Client: The target is a type II toxin-antitoxin system RelE/ParE family toxin from Rhodobacterales.

Target sequence: MPHLRLTRAARTDLREIYAYTYVEWGEQQADSYLDGLEQAMDRVAKGSATIRPLQSKHPNMLKLKQGRHLIVLRETGDDQILVVRVLHERMDIDAHLGGQ

Starting antibody Fv, with heavy (HC) and light (LC) chains each numbered sequentially: VH: EVQLVESGGGLVQPGGSLRLSCAASGFTFSKYEFNWVRQAPGKGLEWVSYIYRRSSIIYYADSVKGRFTISRDNAKNSLYLQMNSLRAEDTAVYYCARLNPVYYGDEIYEVIYYWGQGTLVTVSS VL: DIVMTQSPLSLPVTPGEPASISCRSSQSLLDSNGKDYLDWYLQKPGQSPQLLIYLASQLDSGVPDRFSGSGSGTDFTLKISRVEAEDVGVYYCMQSDDDYTFGQGTRLEIK

Folding the sequences together gives this model.
């Protein structure tokens, strides 16, 4: 059923977002914000998310915006989607997508 | 104190099924990711499966894909491994293991850190 | 699929002498942040595995400083400067880049 994978970098991104949000706005906000990102990923896995092309130097990248972050995705096969990174909307996406 | 206790191992015939459980305590179960890792008698460690905090993200080793199913029940603080179509080469001690955050400077990484005691599965005629 | 290859597979050592264990990955484990996704574990007789070193070179809390890890990319080394009796067991490297793969293990024994 699930066809979603996370890169190691994407897992790290999620942990760092939680830690930052915790420091800035406390545990409840950090829990809620991470839950929102995770629910967005659940929708991708179920095929119910609106995924759009990512305009970047890296071909075949897709995006899903959730809150202040972009969930950067790539299709890797007929049934698989890879979460490549979870980047703040203001980040230089091409700088963070090396070799994906 | 973090504790992981596996159960459900035993003797089963080839083609049979077993369900392993891992009962967790001493931490907020729903905030952590888990692995199953196995070790055949006298052999090395072999990663079996991974589950994220959300059950939508699950990985399997090629050797068990289509036969094993990892799951979690956050309300019961429990991790499961449903093993179907068992083969002799599945004979092993099965460990559940929790990922733990580690730091390098300001960056956060994860490692497999806490392990249970293991439960023995024997697949034999 | 990443293949992890350890050598030697058996390592008899005289107490007080140094030991060195090699681990090779079929693909680079180095990420864009300059970190290698390579961890080292020890399984002592009759026990579950325990973490020794993470990210190639970082000692876990409570691990004696006679242990060290080095290397990058595809070639990694665990060293013990002076082997003690309590160091007996099987040492595993493990890649954690995308999923997980253990090496075959290196059994360290006291001569």
């Amino acid at each position: 059923m699930p066809h979603l994978r996370l890169t190691r970098a994407a897992r790290t991104d999620l942990r760092e977002i939680y830690a930052y949000t915790y420091v800035e706005w406390g545990e409840q906000q950090a829990d809620s914000y991470l839950d929102g990102l995770e629910q967005a990923m659940d929708r991708v896995a179920k095929g119910s998310a609106t995924i759009r092309p990512l305009q970047s130097k890296h071909p075949n990248m897709l995006k899903l915006k959730q809150g202040r972050h972009l969930i950067v995705l790539r299709e890797t096969g007929d049934d698989q989607i890879l979460v490549v990174r979870v980047l703040h909307e203001r980040m230089d996406i091409d700088a963070h997508l090396g070799g994906q | 104190e973090v504790q992981l206790v596996e159960s459900g191992g035993g003797l089963v015939q080839p083609g049979g099924s077993l369900r392993l459980s891992c009962a967790a305590s001493g931490f907020t179960f729903s905030k952590y990711e888990f692995n199953w890792v196995r070790q055949a008698p006298g052999k090395g460690l072999e990663w079996v499966s991974y589950i994220y905090r959300r059950s939508s993200i699950i990985y399997y080793a090629d050797s068990v894909k289509g036969r094993f199913t990892i799951s979690r029940d956050n309300a019961k603080n429990s991790l499961y491994l449903q093993m179907n179509s068992l083969r002799a080469e599945d004979t092993a001690v099965y460990y559940c293991a929790r990922l733990n955050p580690v730091y390098y400077g300001d960056e956060i990484y994860e490692v497999i850190y806490y392990w249970g005691q293991g439960t023995l599965v024997t697949v034999s005629s | 699929d990443i293949v992890m290859t350890q050598s030697p597979l058996s390592l008899p050592v005289t107490p007080g002498e140094p030991a060195s264990i090699s681990c090779r990955s079929s693909q680079s484990l180095l990420d864009s942040n300059g970190k290698d996704y390579l961890d080292w574990y020890l399984q002592k007789p009759g026990q579950s595995p325990q973490l020794l070193i993470y990210l190639a070179s970082q000692l876990d809390s409570g691990v004696p400083d006679r242990f060290s890890g080095s290397g990058s990319g595809t070639d990694f080394t665990l060293k013990i400067s002076r082997v003690e009796a309590e160091d007996v067991g099987v040492y595993y490297c493990m890649q954690s880049d995308d999923d997980y793969t253990f090496g075959q293990g290196t059994r360290l024994e006291i001569k």

Consultant: All structures and binding effects here are computed predictions, and none has been checked by experiment.

Client: What does HC R54F + HC Y109F do?

Consultant: It is predicted to impair binding severely. In the parent, HC Arg54 forms salt bridges with target Asp35 and Asp42 and lies against Glu38, while HC Tyr109 only grazes target Arg8 and Thr12. The mutant has no reliable pose. Losing a positive charge beside an acidic patch is the likelier cause, though the two changes come together.

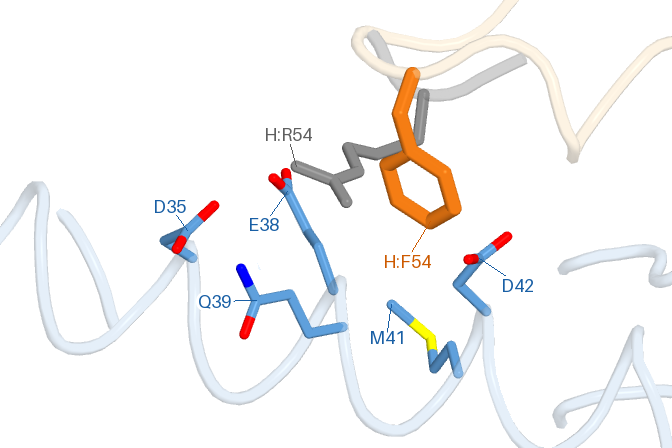
HC R54F is shown near target Asp35, Glu38 and Asp42, with the old side chain gray, the new one orange and target residues blue. Throughout, dashed lines are the polar contacts of just the one model drawn; only those that persist from model to model count as bonds in the text.

Client: How about HC R54N + HC S56M?

Consultant: A large predicted loss, with no dependable placement on the target. Asparagine cannot form the salt bridges of HC Arg54, and methionine lacks the hydroxyl that HC Ser56 offers target Asp42. Both changes probably weaken the hold on that aspartate.

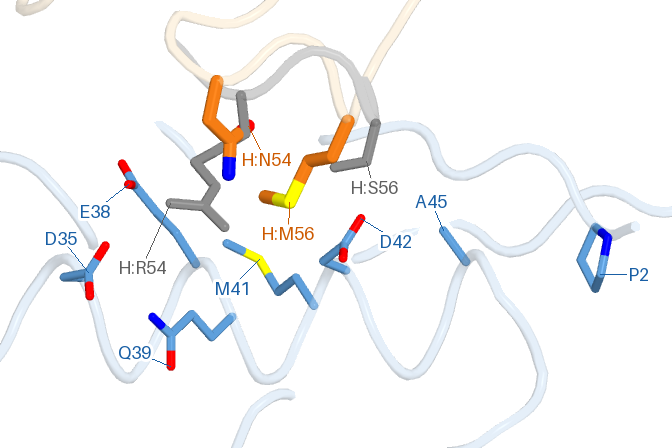
HC R54N + HC S56M are shown with target Asp35, Glu38 and Asp42.

Client: And HC Y50W + LC S96R?

Consultant: This mutant is predicted to impair binding, and its pose is uncertain. In the parent, HC Tyr50 rests against target Arg11, and LC Ser96 sits at the edge of target Arg8. A larger ring could crowd the former, or a new positive charge could repel the latter.

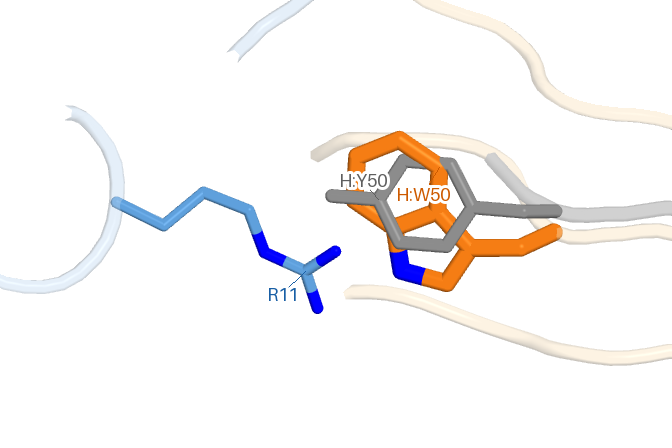
HC Y50W is shown beside target Arg11.

Client: What happens with LC Y100W?

Consultant: It is predicted to improve binding, so this mutant becomes the parent. The contacts do not explain why. LC Tyr100 hydrogen-bonds to target Arg11, whereas the tryptophan only brushes it, and HC Tyr50 also loses its packing on that arginine.

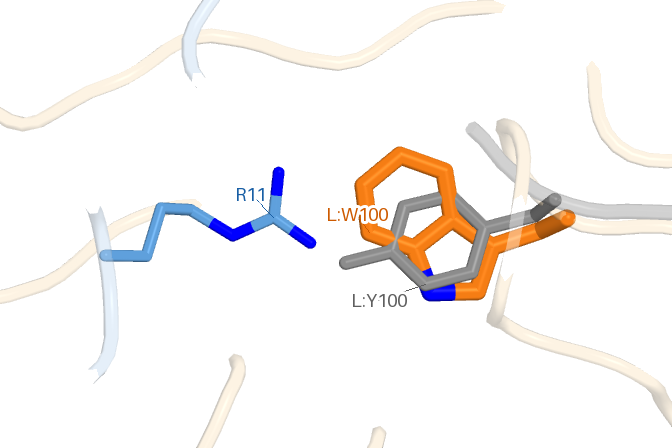
LC Y100W is shown beside target Arg11.

Client: With that tryptophan in place, what about HC E110D + LC S96D?

Consultant: Predicted binding is essentially unchanged, and the parent stays. HC Asp110 keeps the glutamate's salt bridges to target Arg11 and Arg15. Where the serine had little contact, LC Asp96 adds a salt bridge and a backbone hydrogen bond to target Arg8. However, LC Asp99 loses its salt bridge to target Arg5, which may cancel the benefit.

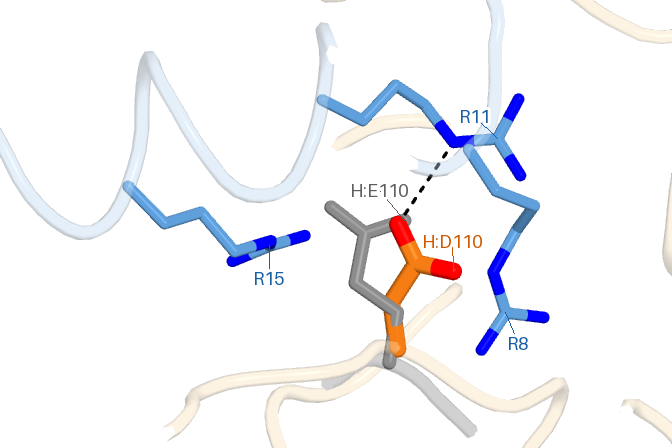
HC E110D is shown with target Arg8, Arg11 and Arg15.

Client: Suppose LC S96D is paired differently, as HC R54S + LC S96D?

Consultant: The predicted loss is large. In this parent, HC Arg54 pairs with target Asp35, Glu38 and Asp42, but serine hardly reaches Glu38. HC Ser56 and Ile58 also lose contact with target Leu4 and His3, although HC Tyr52 picks up target Leu14. LC Asp96 only skims target Arg8 and Arg11. Since it was tolerated in the previous mutant, suspicion falls on the missing arginine.

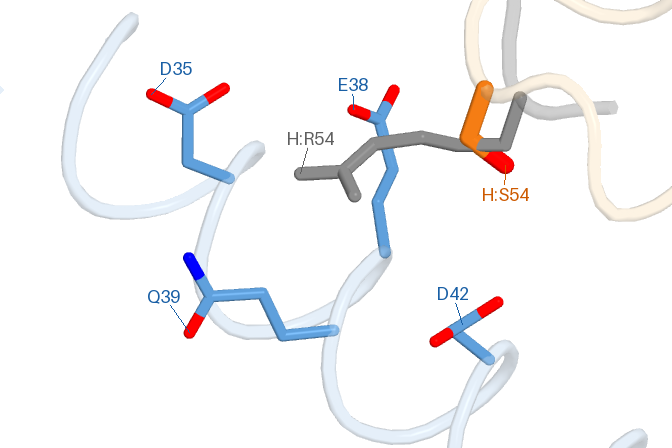
HC R54S is shown with target Asp35, Glu38 and Asp42.

Client: What does HC E110R do?

Consultant: It is predicted to impair binding greatly, and no convincing complex emerges. HC Glu110 pairs with target Arg11 and Arg15, so reversing its charge presumably turns attraction into repulsion.

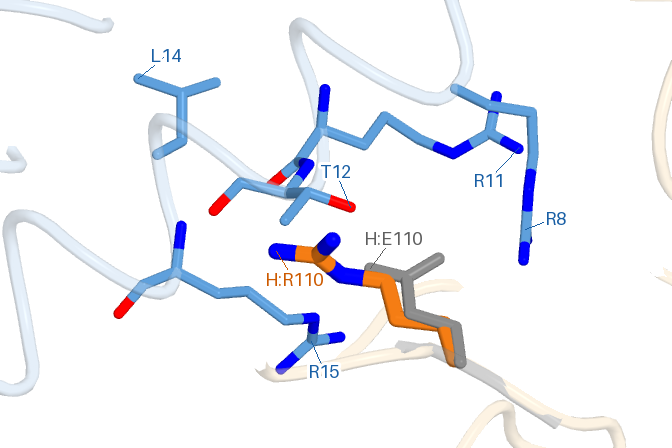
HC E110R, laid onto the parent's pose, is shown with target Arg8, Arg11 and Arg15.

Client: How does HC Y52R + HC R54M fare?

Consultant: It brings a heavy predicted loss. HC Arg52 keeps the tyrosine's packing on target Leu6 and replaces its hydrogen bond to Glu38 with a salt bridge. HC Met54 lies against target Asp35 and Glu38 but cannot pair with their charges. Nearby, HC Arg53 switches from target Glu38 to Asp35, and HC Ser56 gives up target Leu4 and Asp42 for Glu38. Moving the positive charge along the loop apparently does not preserve the network.

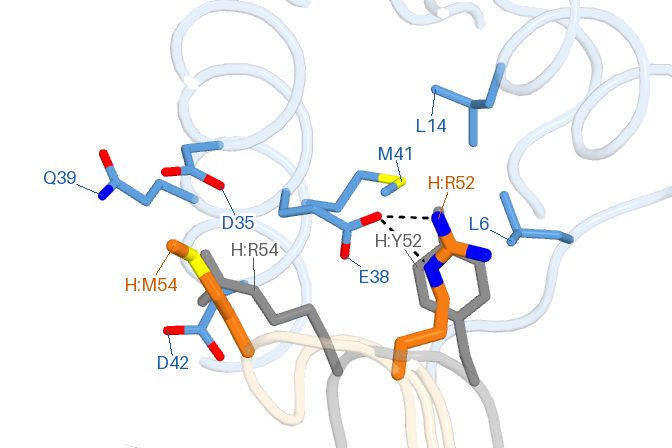
HC Y52R + HC R54M are shown with target Leu6, Asp35, Glu38 and Asp42.

Client: And HC R53N?

Consultant: That one change is predicted to impair binding sharply, leaving the pose unresolved. HC Arg53 packs against target Leu34 and forms a salt bridge with Glu38. Asparagine is short and neutral, so it probably does neither job.

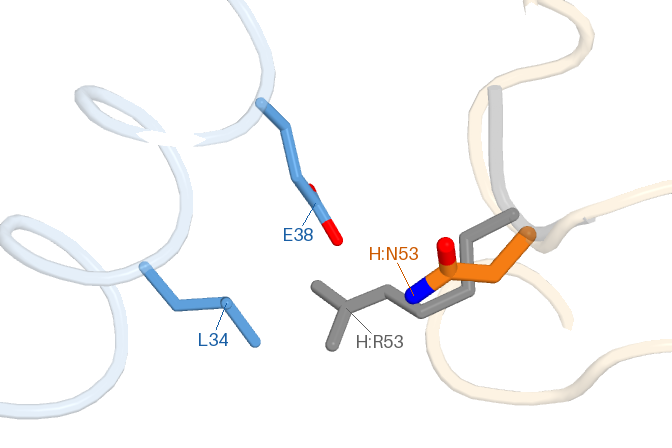
HC R53N, laid onto the parent's pose, is shown with target Leu34 and Glu38.

Client: What about HC R54F + HC E107Q?

Consultant: A large predicted loss, without a trustworthy pose. HC Glu107 is only marginally in contact with target Glu16, and neutralizing it might be expected to ease repulsion. Any such benefit seems outweighed by exchanging the salt bridges of HC Arg54 for an uncharged ring.

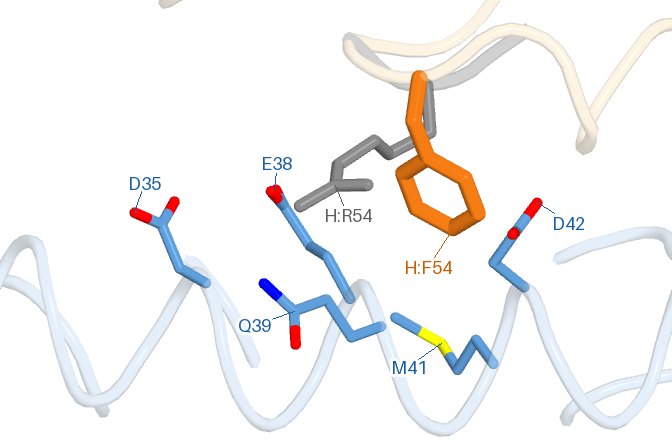
HC R54F is shown with target Asp35, Glu38 and Asp42.

Client: What comes of HC R54K + HC Y59F?

Consultant: The pair is predicted to impair binding severely, and the antibody finds no clear position. Lysine keeps the charge of HC Arg54 but lacks the broad guanidinium group that can span several carboxylates. HC Tyr59 packs on target Arg5 and hydrogen-bonds to the backbone of Leu6, and phenylalanine has no hydroxyl for such a bond. Either change could be responsible.

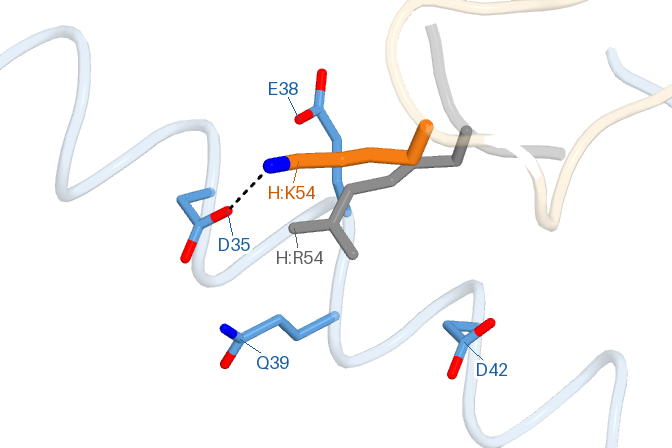
HC R54K is shown with target Asp35, Glu38 and Asp42.

Client: And HC R54F + HC S56T?

Consultant: Here the predicted loss is large, and the binding mode is undefined. In the parent, HC Ser56 hydrogen-bonds to target Asp42 and, backbone to backbone, to Leu4. Threonine could in principle do both. Removing HC Arg54 from the acidic patch is the more plausible cause, so this says little about threonine itself.

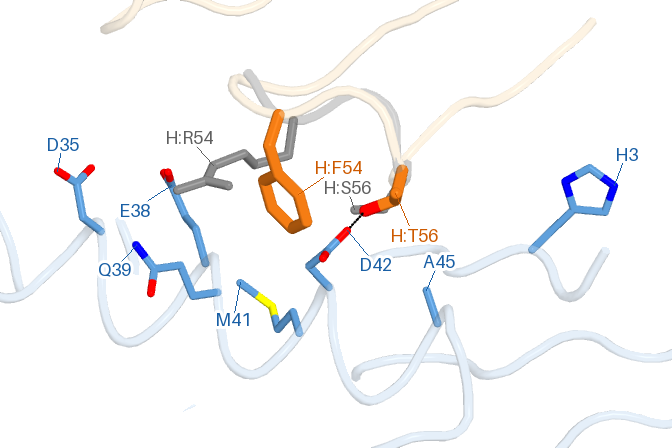
HC R54F + HC S56T are shown with target His3, Asp35, Glu38 and Asp42.

Client: What does HC P101V + HC E110D give?

Consultant: A predicted gain, and both changes go into the parent. HC Val101, like the proline, makes only faint contact with target Arg15, and HC Asp110 retains the salt bridges to target Arg11 and Arg15. HC Glu33 gains a bridge to target Arg11, while LC Asp98 loses one to Arg5. Replacing proline may let the loop settle differently, but neither change is seen alone.

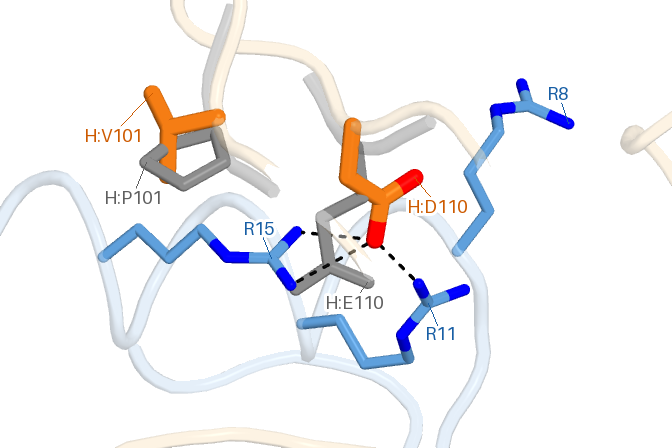
HC P101V + HC E110D are shown with target Arg8, Arg11 and Arg15.

Client: From that parent, how does HC Y50D do?

Consultant: It is predicted to impair binding greatly. HC Asp50 does form a salt bridge with target Arg11, which the tyrosine only grazes. HC Tyr59, HC Tyr109 and LC Asp98 also gain contacts with target Arg11, Arg8 and Arg5, respectively. But HC Asp110 loses its bridge to target Arg11, and HC Glu33 its bridge to Arg15. The extra acid may compete with those already there, and the lost ring may have supported them.

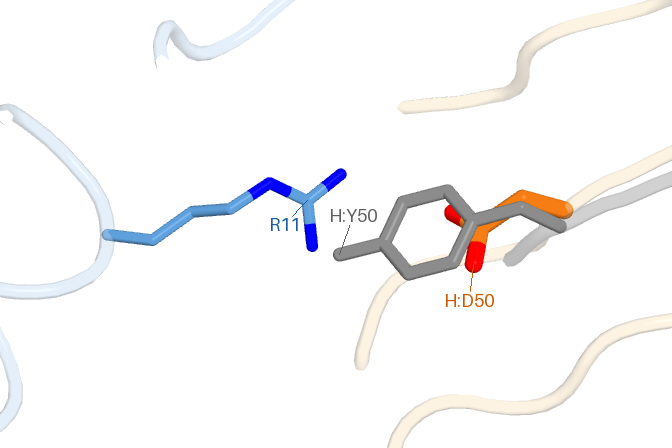
HC Y50D is shown beside target Arg11.

Client: What about HC D110W?

Consultant: A steep predicted loss, with no credible pose. HC Asp110 pairs with target Arg11 and Arg15. Tryptophan can stack against arginine, but here its bulk and lack of charge seem a poor substitute for a carboxylate.

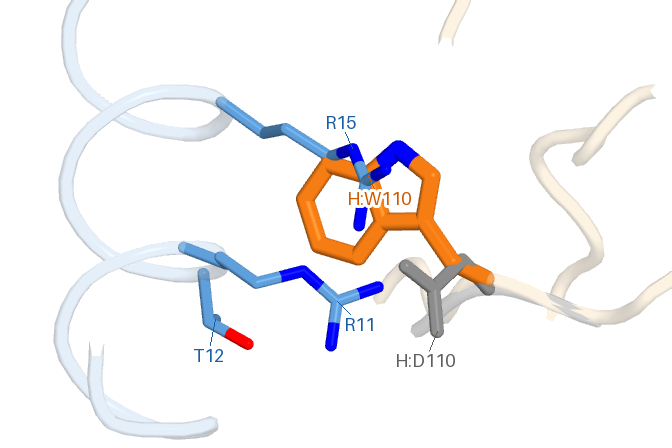
HC D110W, laid onto the parent's pose, is shown with target Arg11, Thr12 and Arg15.

Client: How about HC R53S + HC R54N?

Consultant: This mutant is predicted to impair binding severely. HC Ser53 loses the arginine's packing on target Leu34 and scarcely reaches Glu38. HC Asn54 hydrogen-bonds to target Glu38, but the bridges to Asp35 and Asp42 disappear, as does the bond from HC Ser56 to Asp42. New contacts from HC Lys31, HC Ile108 and LC Asp98 to target Tyr18, Thr12 and Arg5, respectively, apparently cannot make up for the two arginines.

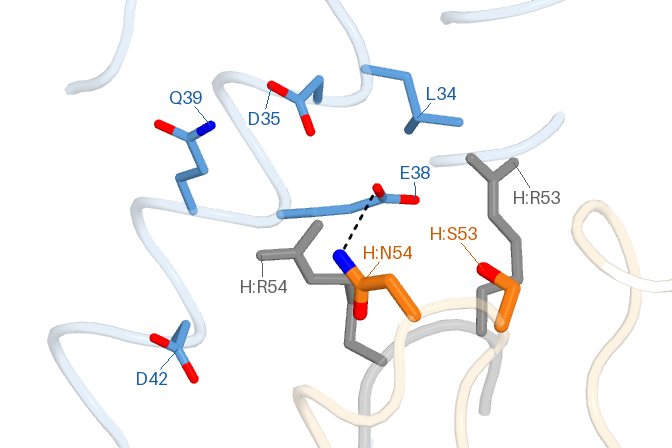
HC R53S + HC R54N are shown with target Leu34, Asp35, Glu38 and Asp42.

Client: And HC L99F + LC D97N?

Consultant: Together they are predicted to improve binding, and both are carried forward. HC Phe99 stays as peripheral to target Arg11 as the leucine. LC Asn97 hydrogen-bonds to target Arg8, which the aspartate only brushes, and LC Asp31 now packs and forms a salt bridge with that same arginine. HC Asp110 loses its bridge to target Arg11. A better fit around Arg8 may explain the gain, though the credit cannot be divided between the changes.

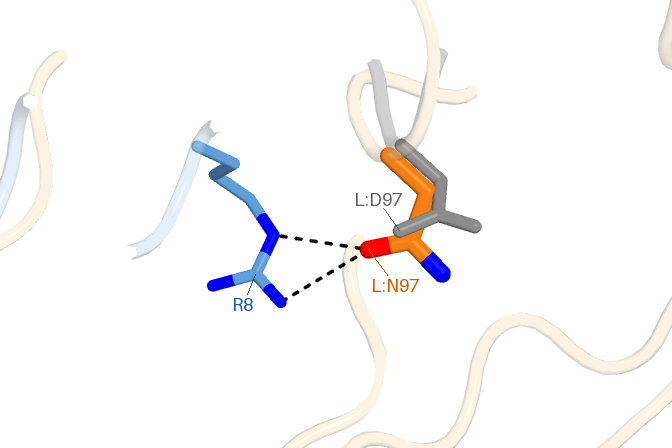
LC D97N is shown beside target Arg8.

Client: What happens with HC Y52K + HC R54K?

Consultant: The predicted loss is large, and the pose is unreliable. In the parent, HC Tyr52 packs on target Leu6 and Glu38 and hydrogen-bonds to the latter, while HC Arg54 bridges target Asp35 and Asp42. The lysines add net positive charge near the acidic patch, which suggests that side-chain shape and hydrogen-bond geometry matter as well as charge.

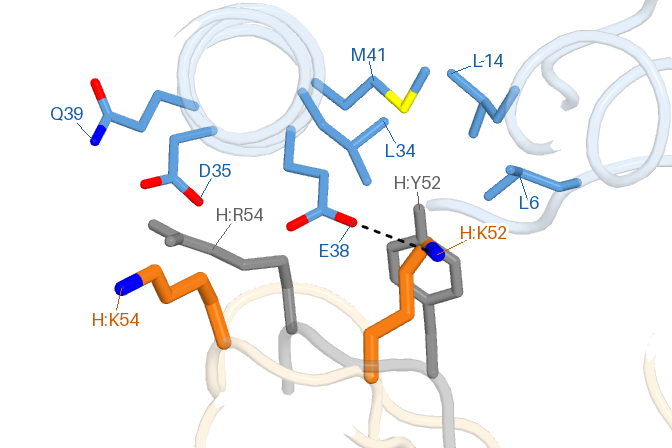
HC Y52K + HC R54K are shown with target Leu6, Asp35 and Glu38.

Client: Which design comes out best overall?

Consultant: The one carrying HC L99F + HC P101V + HC E110D + LC D97N + LC Y100W. It shows a large predicted gain over the start, and its interface is modelled with confidence.

Its sequence: VH: EVQLVESGGGLVQPGGSLRLSCAASGFTFSKYEFNWVRQAPGKGLEWVSYIYRRSSIIYYADSVKGRFTISRDNAKNSLYLQMNSLRAEDTAVYYCARFNVVYYGDEIYDVIYYWGQGTLVTVSS VL: DIVMTQSPLSLPVTPGEPASISCRSSQSLLDSNGKDYLDWYLQKPGQSPQLLIYLASQLDSGVPDRFSGSGSGTDFTLKISRVEAEDVGVYYCMQSNDDWTFGQGTRLEIK

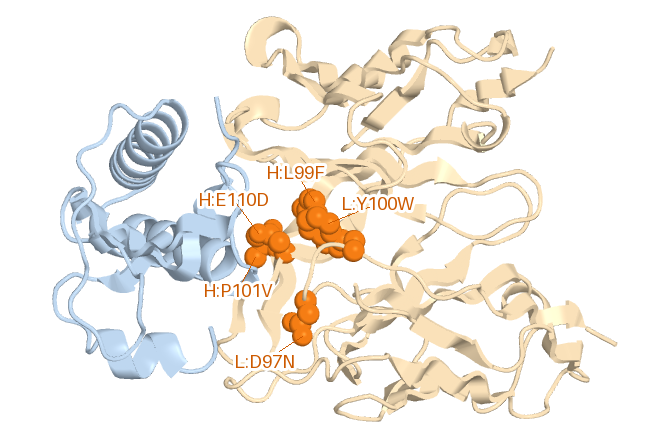
The whole final complex is shown with the target pale blue, the binder pale orange and the side chains that differ from the start as orange spheres.

Client: So what does this target want from a binder?

Consultant: The predictions favor matching two oppositely charged patches. On the acidic side, they favor arginine at HC 53, against target Leu34 and Glu38, and at HC 54, against target Asp35 and Asp42. Every mutant lacking HC Arg54 shows a large predicted loss, even with lysine there, although each carries a second change.

Around those arginines, the best design keeps HC Tyr52 on target Leu6 and Glu38, and the small hydroxyl of HC Ser56 on target Asp42. HC Ile57 supplies hydrophobic packing on target Leu4, Leu6 and Met41, HC Tyr59 meets target Arg5 and Leu6, and HC Lys31 pairs with target Glu27 and Asp31. None of these is changed alone, so their roles rest mainly on modelled contacts.

On the basic side, the predictions favor glutamate or aspartate at HC 110 for target Arg15, with HC Glu33 and Tyr50 engaging target Arg11. Target Arg8 is served by a mix of acidic, aromatic and neutral polar side chains in LC Asp31, Tyr37 and Asn97. Tryptophan is favored at LC 100, for reasons the contacts leave open.

They disfavor removing either CDR-H2 arginine, placing arginine or tryptophan at HC 110, and adding an acid at HC 50, where a new salt bridge comes at the expense of existing ones. The predicted gains come from changes in the two CDR3 loops that leave the main charge pairing in place.